The target is a DUF7674 domain-containing protein from Cytophagales bacteria, and the sequence used here may be just one domain of it.

Target sequence: MDSKILKTLKEWLPDLIATDSTKSEYEHLKHLAEYCRYPFVKEDQAKAEQIFKIISLLYASGTLHDRNAIENEFLSVLAMDEAPSSLKMHLKAFPEKLKAAYLKTILEN

The starting design is an 84-residue minibinder: MTLEEELRVLVRGALVAGRGDYKAWARIMKRIRSALFEEFDDPASVVELVEILLDLGEKNLNGELTDEEVVEKFIEAVRKAQSQ

Structure prediction before any mutation:
Amino acid sequence: MDSKILKTLKEWLPDLIATDSTKSEYEHLKHLAEYCRYPFVKEDQAKAEQIFKIISLLYASGTLHDRNAIENEFLSVLAMDEAPSSLKMHLKAFPEKLKAAYLKTILEN
Amino acid sequence: MTLEEELRVLVRGALVAGRGDYKAWARIMKRIRSALFEEFDDPASVVELVEILLDLGEKNLNGELTDEEVVEKFIEAVRKAQSQ
Repeated sequence: MDSKILKTLKEWLPDLIATDSTKSEYEHLKHLAEYCRYPFVKEDQAKAEQIFKIISLLYASGTLHDRNAIENEFLSVLAMDEAPSSLKMHLKAFPEKLKAAYLKTILEN
Repeated sequence: MTLEEELRVLVRGALVAGRGDYKAWARIMKRIRSALFEEFDDPASVVELVEILLDLGEKNLNGELTDEEVVEKFIEAVRKAQSQ
């Protein structure tokens, strides 16, 4: 049975997430974060922004479990090796509510 | 140490690290964000201040602002946010 996150990702991003995928929501979140890392967010900005909007909606409407999954598997992965220019570009592409979540949750040591 | 004293030290460090030691930069930015989240209840205030700092840092790298000008402008922005 697919989680809310996984159902939503399969519905709205069918070109990136196969309907018959057996990968977990965590694996898909990580893959989407890798797809959105700088400099790719600059090369396909529209797709990255689409992904960020979907993640932001899931984050805002989610349970604690959903928010933790997005923080740990999407936001933390996106933040790996952040530099001044990459942080600026990621924040620019984010919906406003995701900006705060990102800044609160980015990267442990 | 006051918030302003702490932020002056941290912002100077972030400017130095931002010239090429991005792991150090990220650690310093985490400390700056932590201090701001402790000071401000509204997360939007912290987002705005971080975006201001990133813009100031870009001007510093471009030679438009000195390190001290960035520090003073950032402290001014923090004071303005505190007086909201």

The site is a largely helical surface near the target's C-terminus, where nonpolar Pro84, Leu87 and Leu103 lie alongside charged Lys88 and Lys99. The binder meets it with its second and third helices. Every structure here is predicted, and every binding outcome is inferred from those predictions rather than measured. Each variant mutates the running best binder, initially the starting design.

## Variant 1

The mutations are tyrosine 22 to asparagine, valine 50 to glycine and aspartate 55 to glutamate. Tyr22 rests on target Ala83 and Pro84, Val50 touches target Leu103, and Asp55 forms a salt bridge with target Lys88.

Together they greatly weaken predicted affinity, leaving no reliable binding arrangement. Lost nonpolar surface is a likely cause, and glycine may also destabilize the third helix.

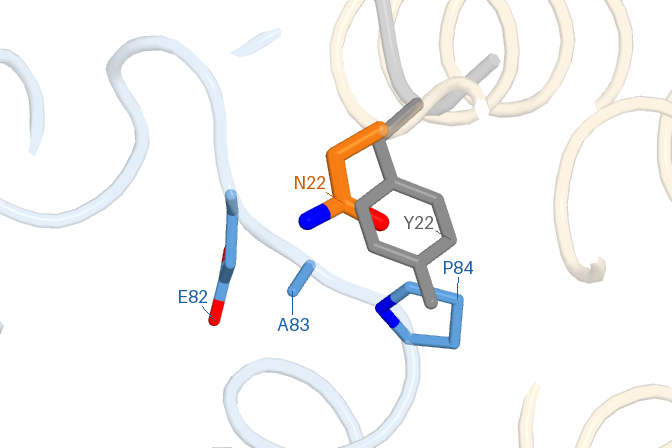
Tyrosine 22 to asparagine near target Glu82, Ala83 and Pro84, with the old side chain gray, the new orange and target residues blue. Throughout, dashed lines are the polar contacts of just the one model drawn; only those that persist from model to model count as bonds in the text.

## Variant 2

Next come lysine 23 to arginine, leucine 54 to methionine and aspartate 55 to asparagine. Lys23 and Asp55 pair with target Asp81 and Lys88 respectively, while Leu54 lies against target Leu87 and Lys88.

When these are introduced, the modelled complex is far weaker and its geometry uncertain. Neutral asparagine cannot keep the salt bridge, which may contribute.

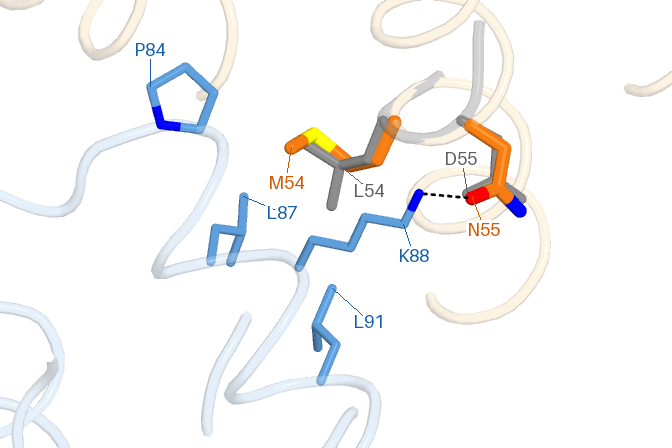
Leucine 54 to methionine and aspartate 55 to asparagine, near target Leu87 and Lys88.

## Variant 3

This variant changes glycine 18 to serine, alanine 26 to leucine and valine 47 to leucine. Gly18, in the first helix, grazes target Pro84, Ala26 grazes target Glu82, and Val47 sits against target Lys99, Ala100 and Leu103.

The variant loses much of its predicted affinity and cannot be placed with confidence. The larger side chains may fit poorly, but no contacts establish this.

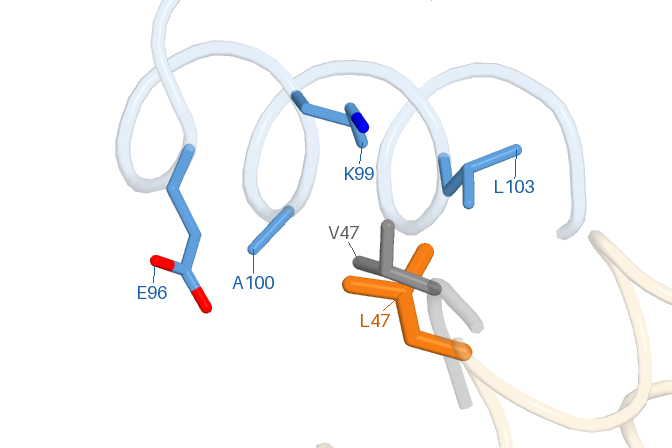
Valine 47 to leucine, near target Lys99, Ala100 and Leu103.

## Variant 4

Here we have arginine 33 to tyrosine, valine 47 to isoleucine and glutamate 58 to lysine. Arg33 lies on target Leu103 and Ile106, Val47 meets target Lys99, Ala100 and Leu103, and Glu58 pairs with target Lys88.

Introduced into this binder, the set is a large setback for predicted binding. No dependable pose emerges, possibly because Lys58 repels the target lysine that glutamate attracts.

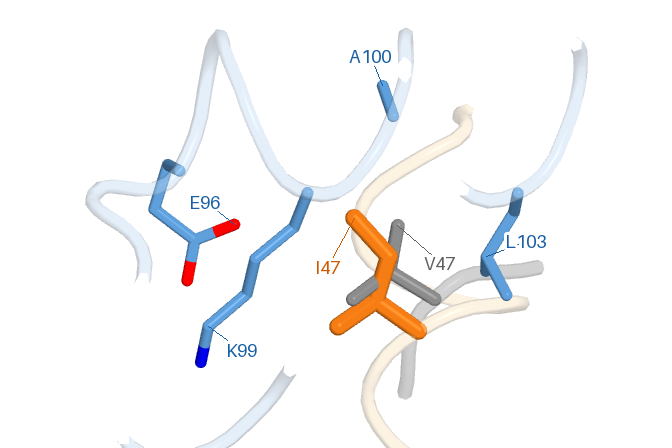
Valine 47 to isoleucine, near target Lys99, Ala100 and Leu103.

## Variant 5

The mutations are phenylalanine 37 to tyrosine, glutamate 51 to glutamine and aspartate 55 to tyrosine. Phe37 covers target Leu103 and Lys104, while the two acids pair with target Lys99 and Lys88 respectively.

With these, computed binding comes out far weaker than for the running best, and the pose is unresolved. Removing two charge pairs probably hurts, as might burying a hydroxyl at position 37.

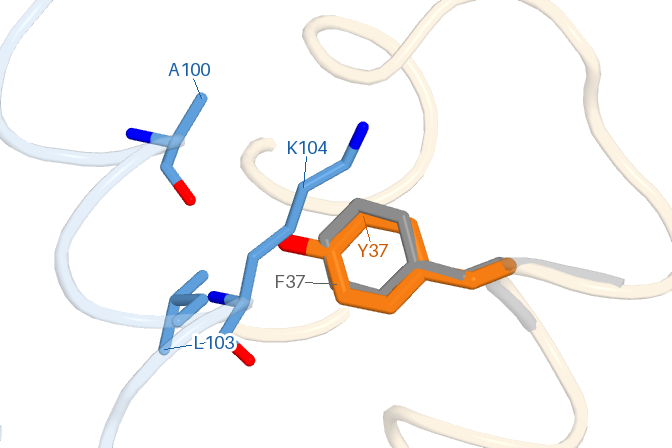
Phenylalanine 37 to tyrosine, laid onto the earlier design's pose, near target Ala100, Leu103 and Lys104.

## Variant 6

This variant combines alanine 24 to leucine, arginine 33 to isoleucine and aspartate 55 to glutamate. Ala24 has no consistent partner, Arg33 touches target Leu103 and Ile106, and Asp55 pairs with target Lys88.

The combination improves predicted affinity and becomes the running best. Ile33 meets target Leu103 and Leu107, Glu55 keeps the salt bridge, and Leu24 remains unengaged. Binder Trp25 and Ala26 now engage target Glu82, and binder Lys30 reaches target Ile106. Isoleucine plausibly suits the leucine patch better than charged arginine does, though its effect is not isolated.

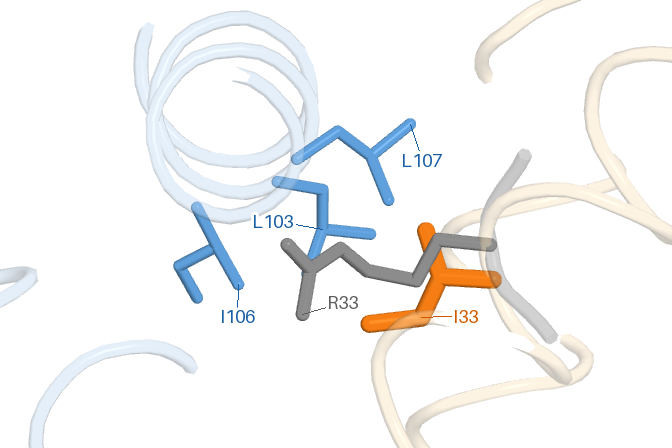
Arginine 33 to isoleucine, near target Leu103, Ile106 and Leu107.

## Variant 7

Next are tyrosine 22 to valine, lysine 30 to tryptophan and isoleucine 33 to valine. Tyr22 covers target Ala83 and Pro84, and Ile33 spans target Leu103 and Leu107. Lys30 touches target Ile106 and hydrogen-bonds to the backbone of target Asn109.

When these go in, the predicted complex is weaker. Trp30 reaches target Glu82, Leu87 and Ile106 but lacks the hydrogen bond, while the valines give up target Pro84 and Leu103. The added bulk apparently cannot offset those losses.

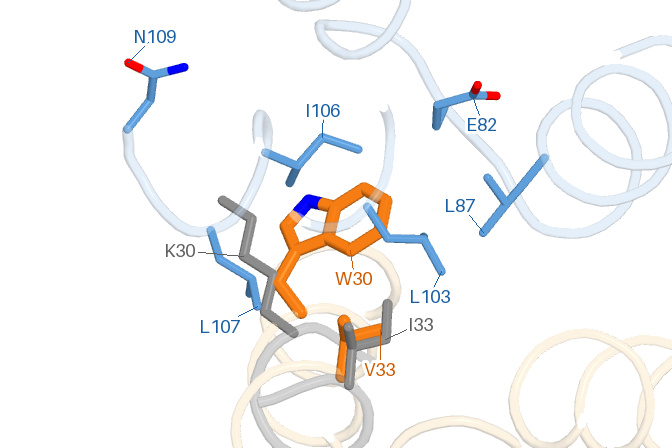
Lysine 30 to tryptophan and isoleucine 33 to valine, near target Leu87, Leu103, Ile106 and Leu107.

## Variant 8

Consider serine 34 to alanine, valine 46 to threonine and valine 47 to isoleucine. Ser34 touches target Leu107, Val46 skims target Leu103, and Val47 meets target Lys99 and Ala100.

This variant gains predicted affinity, and all three mutations are carried forward. Each position keeps its partners, while binder Tyr22 and Lys23 gain contact with target Glu82. Alanine may stabilize the helix and isoleucine may fill space better, but the contacts do not single out a cause.

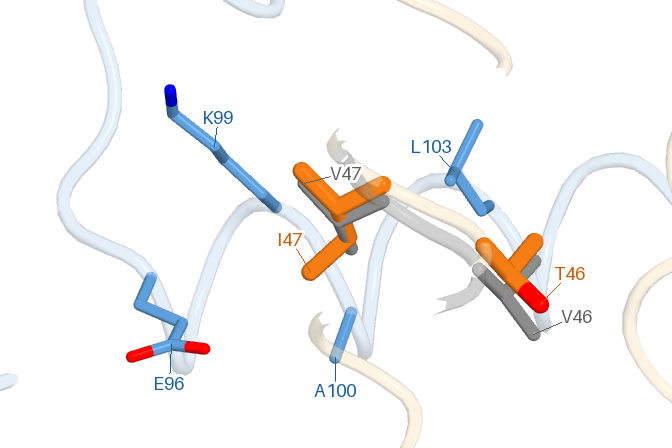
Valine 47 to isoleucine and valine 46 to threonine, near target Lys99, Ala100 and Leu103.

## Variant 9

The mutations are glycine 18 to glutamate, tryptophan 25 to isoleucine and alanine 26 to lysine. Gly18 grazes target Pro84, Trp25 spreads across target Glu82, Ala83, Pro84 and Leu87, and Ala26 touches target Glu82.

In this binder, they are a setback for modelled binding. Lys26 adds a hydrogen bond to the backbone of target Ala79, but Ile25 retains only target Pro84. Losing the broad indole ring probably outweighs the new bond.

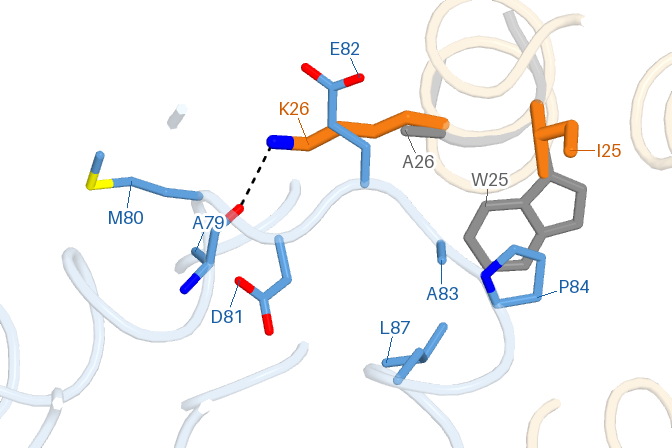
Tryptophan 25 to isoleucine and alanine 26 to lysine, near target Ala79, Glu82, Pro84 and Leu87.

## Variant 10

This variant changes lysine 30 to arginine, isoleucine 33 to asparagine and phenylalanine 37 to tyrosine. Along the second helix, Lys30 engages target Ile106 and Asn109, Ile33 and Phe37 share target Leu103 and Leu107, and Phe37 also touches target Lys104.

Predicted binding comes out far weaker than for the running best, with no trustworthy pose. Polar groups likely suit these leucines poorly, since they must shed water without gaining hydrogen-bond partners.

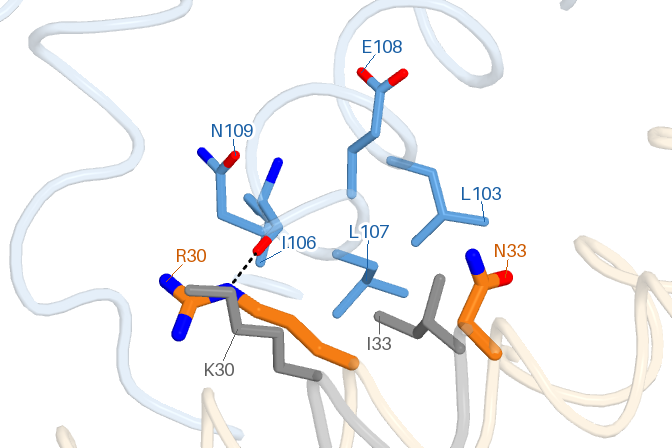
Lysine 30 to arginine and isoleucine 33 to asparagine, near target Leu103, Leu107 and Asn109.

## Variant 11

Next come lysine 30 to tyrosine, alanine 44 to valine and isoleucine 47 to arginine. Lys30 bonds to the backbone of target Asn109, Ala44 skims target Glu96, and Ile47 rests on target Lys99 and Ala100.

These sharply weaken computed affinity and leave the binder's placement uncertain. Arginine may crowd and repel target Lys99, and tyrosine may forfeit the backbone bond.

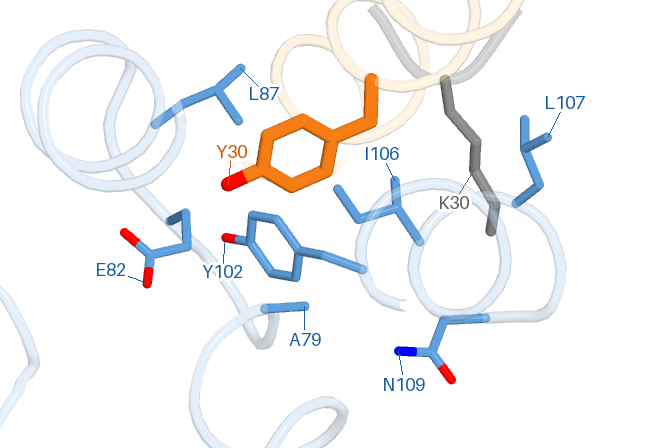
Lysine 30 to tyrosine, near target Ile106, Leu107 and Asn109.

## Variant 12

Here we have tyrosine 22 to glutamate, lysine 30 to methionine and glutamate 55 to phenylalanine. Tyr22 covers target Glu82 through Pro84, Lys30 bonds to target Asn109, and Glu55 pairs with target Lys88.

When they are introduced, the predicted complex is much weaker and poorly defined. Glu22 may repel target Glu82, and neither of the other new side chains can reproduce its predecessor's polar bond.

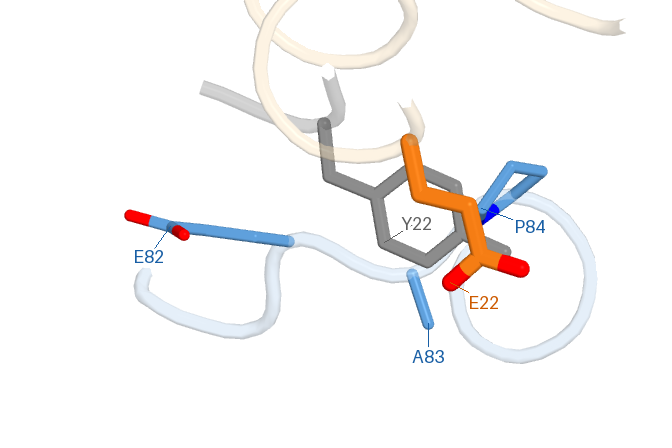
Tyrosine 22 to glutamate, near target Glu82, Ala83 and Pro84.

## Variant 13

The mutations are tyrosine 22 to phenylalanine, tryptophan 25 to glutamine and proline 43 to valine. Tyr22 and Trp25 cover target Glu82 through Pro84, Trp25 also reaches target Leu87, and Pro43 grazes target Ala100.

The variant loses a great deal of predicted affinity. Val43 engages target Ala100 and Leu103, but Phe22 makes no lasting contact, Gln25 keeps only target Pro84, and binder Phe37 loses target Leu103 and Lys104. The second helix may sit differently without its original aromatic pair.

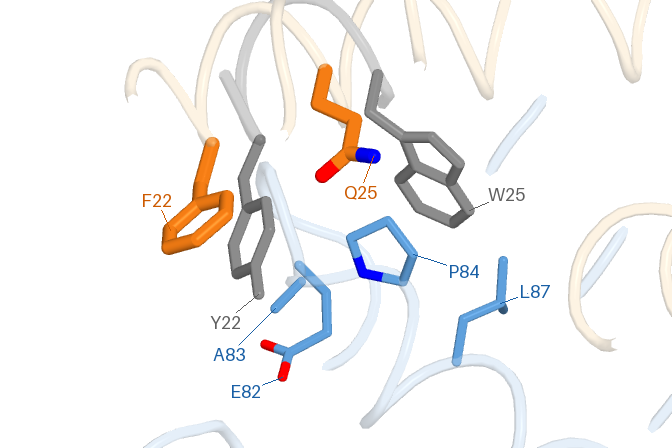
Tryptophan 25 to glutamine and tyrosine 22 to phenylalanine, near target Glu82, Pro84 and Leu87.

## Variant 14

Consider glycine 18 to tyrosine, tyrosine 22 to leucine and leucine 61 to lysine. Gly18 skims target Pro84, Tyr22 covers target Glu82 through Pro84, and Leu61 has no regular partner.

Introduced together, they set back predicted binding. Tyr18 settles on target Pro84, but Leu22 only brushes the target, binder Trp25 loses target Leu87, and Lys61 stays unengaged. A ring at 18 seemingly cannot replace the one at 22.

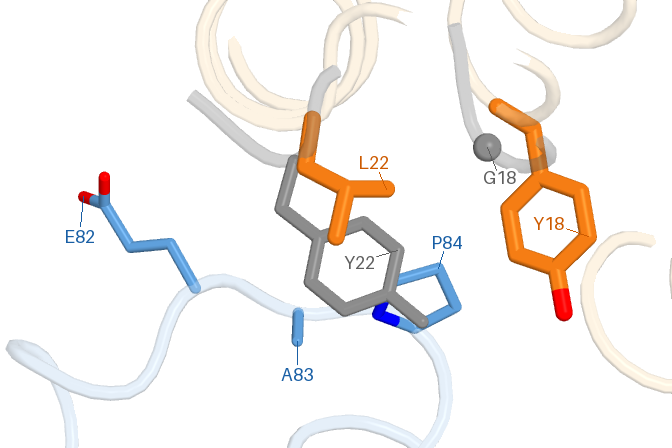
Tyrosine 22 to leucine and glycine 18 to tyrosine, near target Glu82, Ala83 and Pro84.

## Variant 15

This variant combines glycine 18 to threonine, tryptophan 25 to leucine and alanine 44 to asparagine. Gly18 and Ala44 lightly touch target Pro84 and Glu96 respectively, while Trp25 spans target Glu82, Ala83, Pro84 and Leu87.

With these, modelled binding is far weaker than for the running best. Leu25 holds only target Pro84, which binder Tyr22 loses, and Thr18 and Asn44 add no contacts. Again, a smaller side chain appears unable to cover tryptophan's footprint.

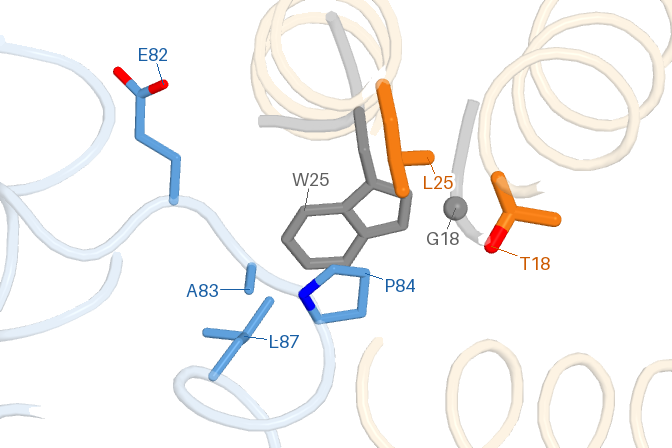
Tryptophan 25 to leucine and glycine 18 to threonine, near target Glu82, Pro84 and Leu87.

## Variant 16

Next are methionine 29 to glutamine, leucine 54 to methionine and glutamate 55 to arginine. Met29 grazes target Leu87, Leu54 lies against target Leu87 and Lys88, and Glu55 pairs with that lysine.

The set weakens predicted affinity. Gln29 engages target Leu87 and Met54 keeps leucine's partners, but Arg55 finds no stable contact, and binder Tyr22 and Lys23 lose target Glu82. Reversing the charge beside target Lys88 is a likely cost.

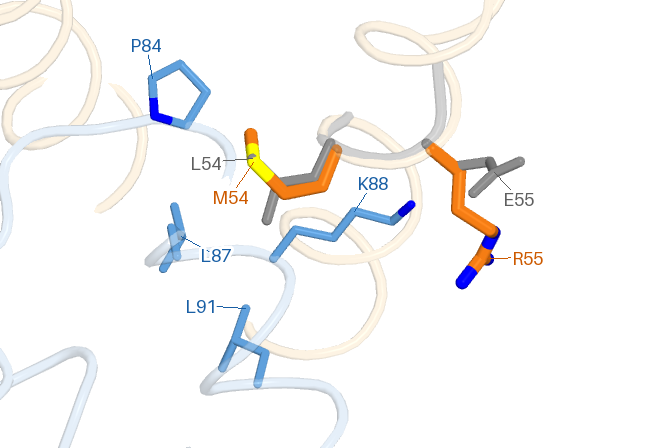
Leucine 54 to methionine and glutamate 55 to arginine, near target Leu87 and Lys88.

## Variant 17

The mutations are isoleucine 33 to lysine, proline 43 to tyrosine and isoleucine 47 to glutamate. Ile33 touches target Leu103 and Leu107, Pro43 skims target Ala100, and Ile47 meets target Lys99 and Ala100.

Once these are introduced, the computed complex is far weaker, with no convincing arrangement. Both isoleucine sites probably depend on nonpolar packing, even beside target Lys99, whose side chain is largely hydrocarbon.

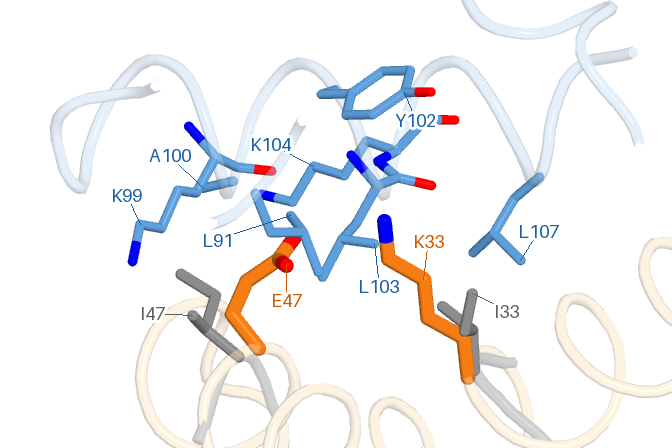
Isoleucine 33 to lysine and isoleucine 47 to glutamate, laid onto the earlier design's pose, near target Lys99, Leu103 and Leu107.

## What this target wants

The overall best is variant 8, predicted to bind far better than the start, with a confidently modelled interface. It carries Leu24, Ile33 and Glu55 from variant 6, plus Ala34, Thr46 and Ile47.

Final sequence: MTLEEELRVLVRGALVAGRGDYKLWARIMKRIIAALFEEFDDPASTIELVEILLELGEKNLNGELTDEEVVEKFIEAVRKAQSQ

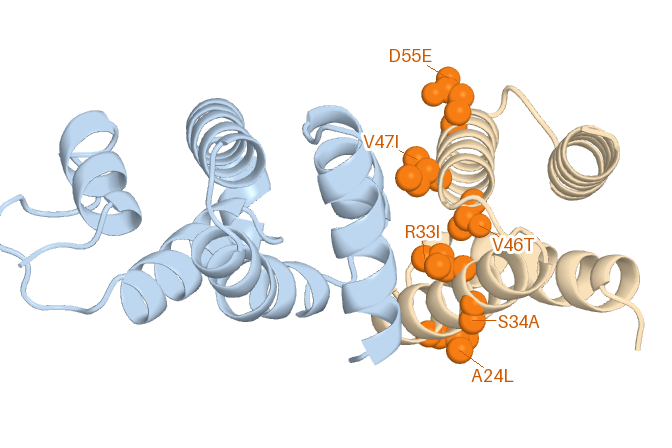
The final complex, with the target pale blue, the binder pale orange and side chains that differ from the start as orange spheres.

Because mutations come in threes, preferences at single positions remain inferences. The predictions favor binder Tyr22 and Trp25 as broad aromatic cover for target Glu82 through Pro84. Along the target helix from Lys99 to Leu107, they favor nonpolar binder residues: Ile33, Ala34, Phe37, Ile47 and Val50. Binder Leu54 adds packing against target Leu87.

Around this core, they favor binder Lys30 for its bond to the backbone of target Asn109, and acids at binder positions 51, 55 and 58 facing target Lys99 and Lys88. They argue against shrinking the aromatic pair, placing charged or strongly polar side chains at 33 or 47, and neutralizing or reversing those acids.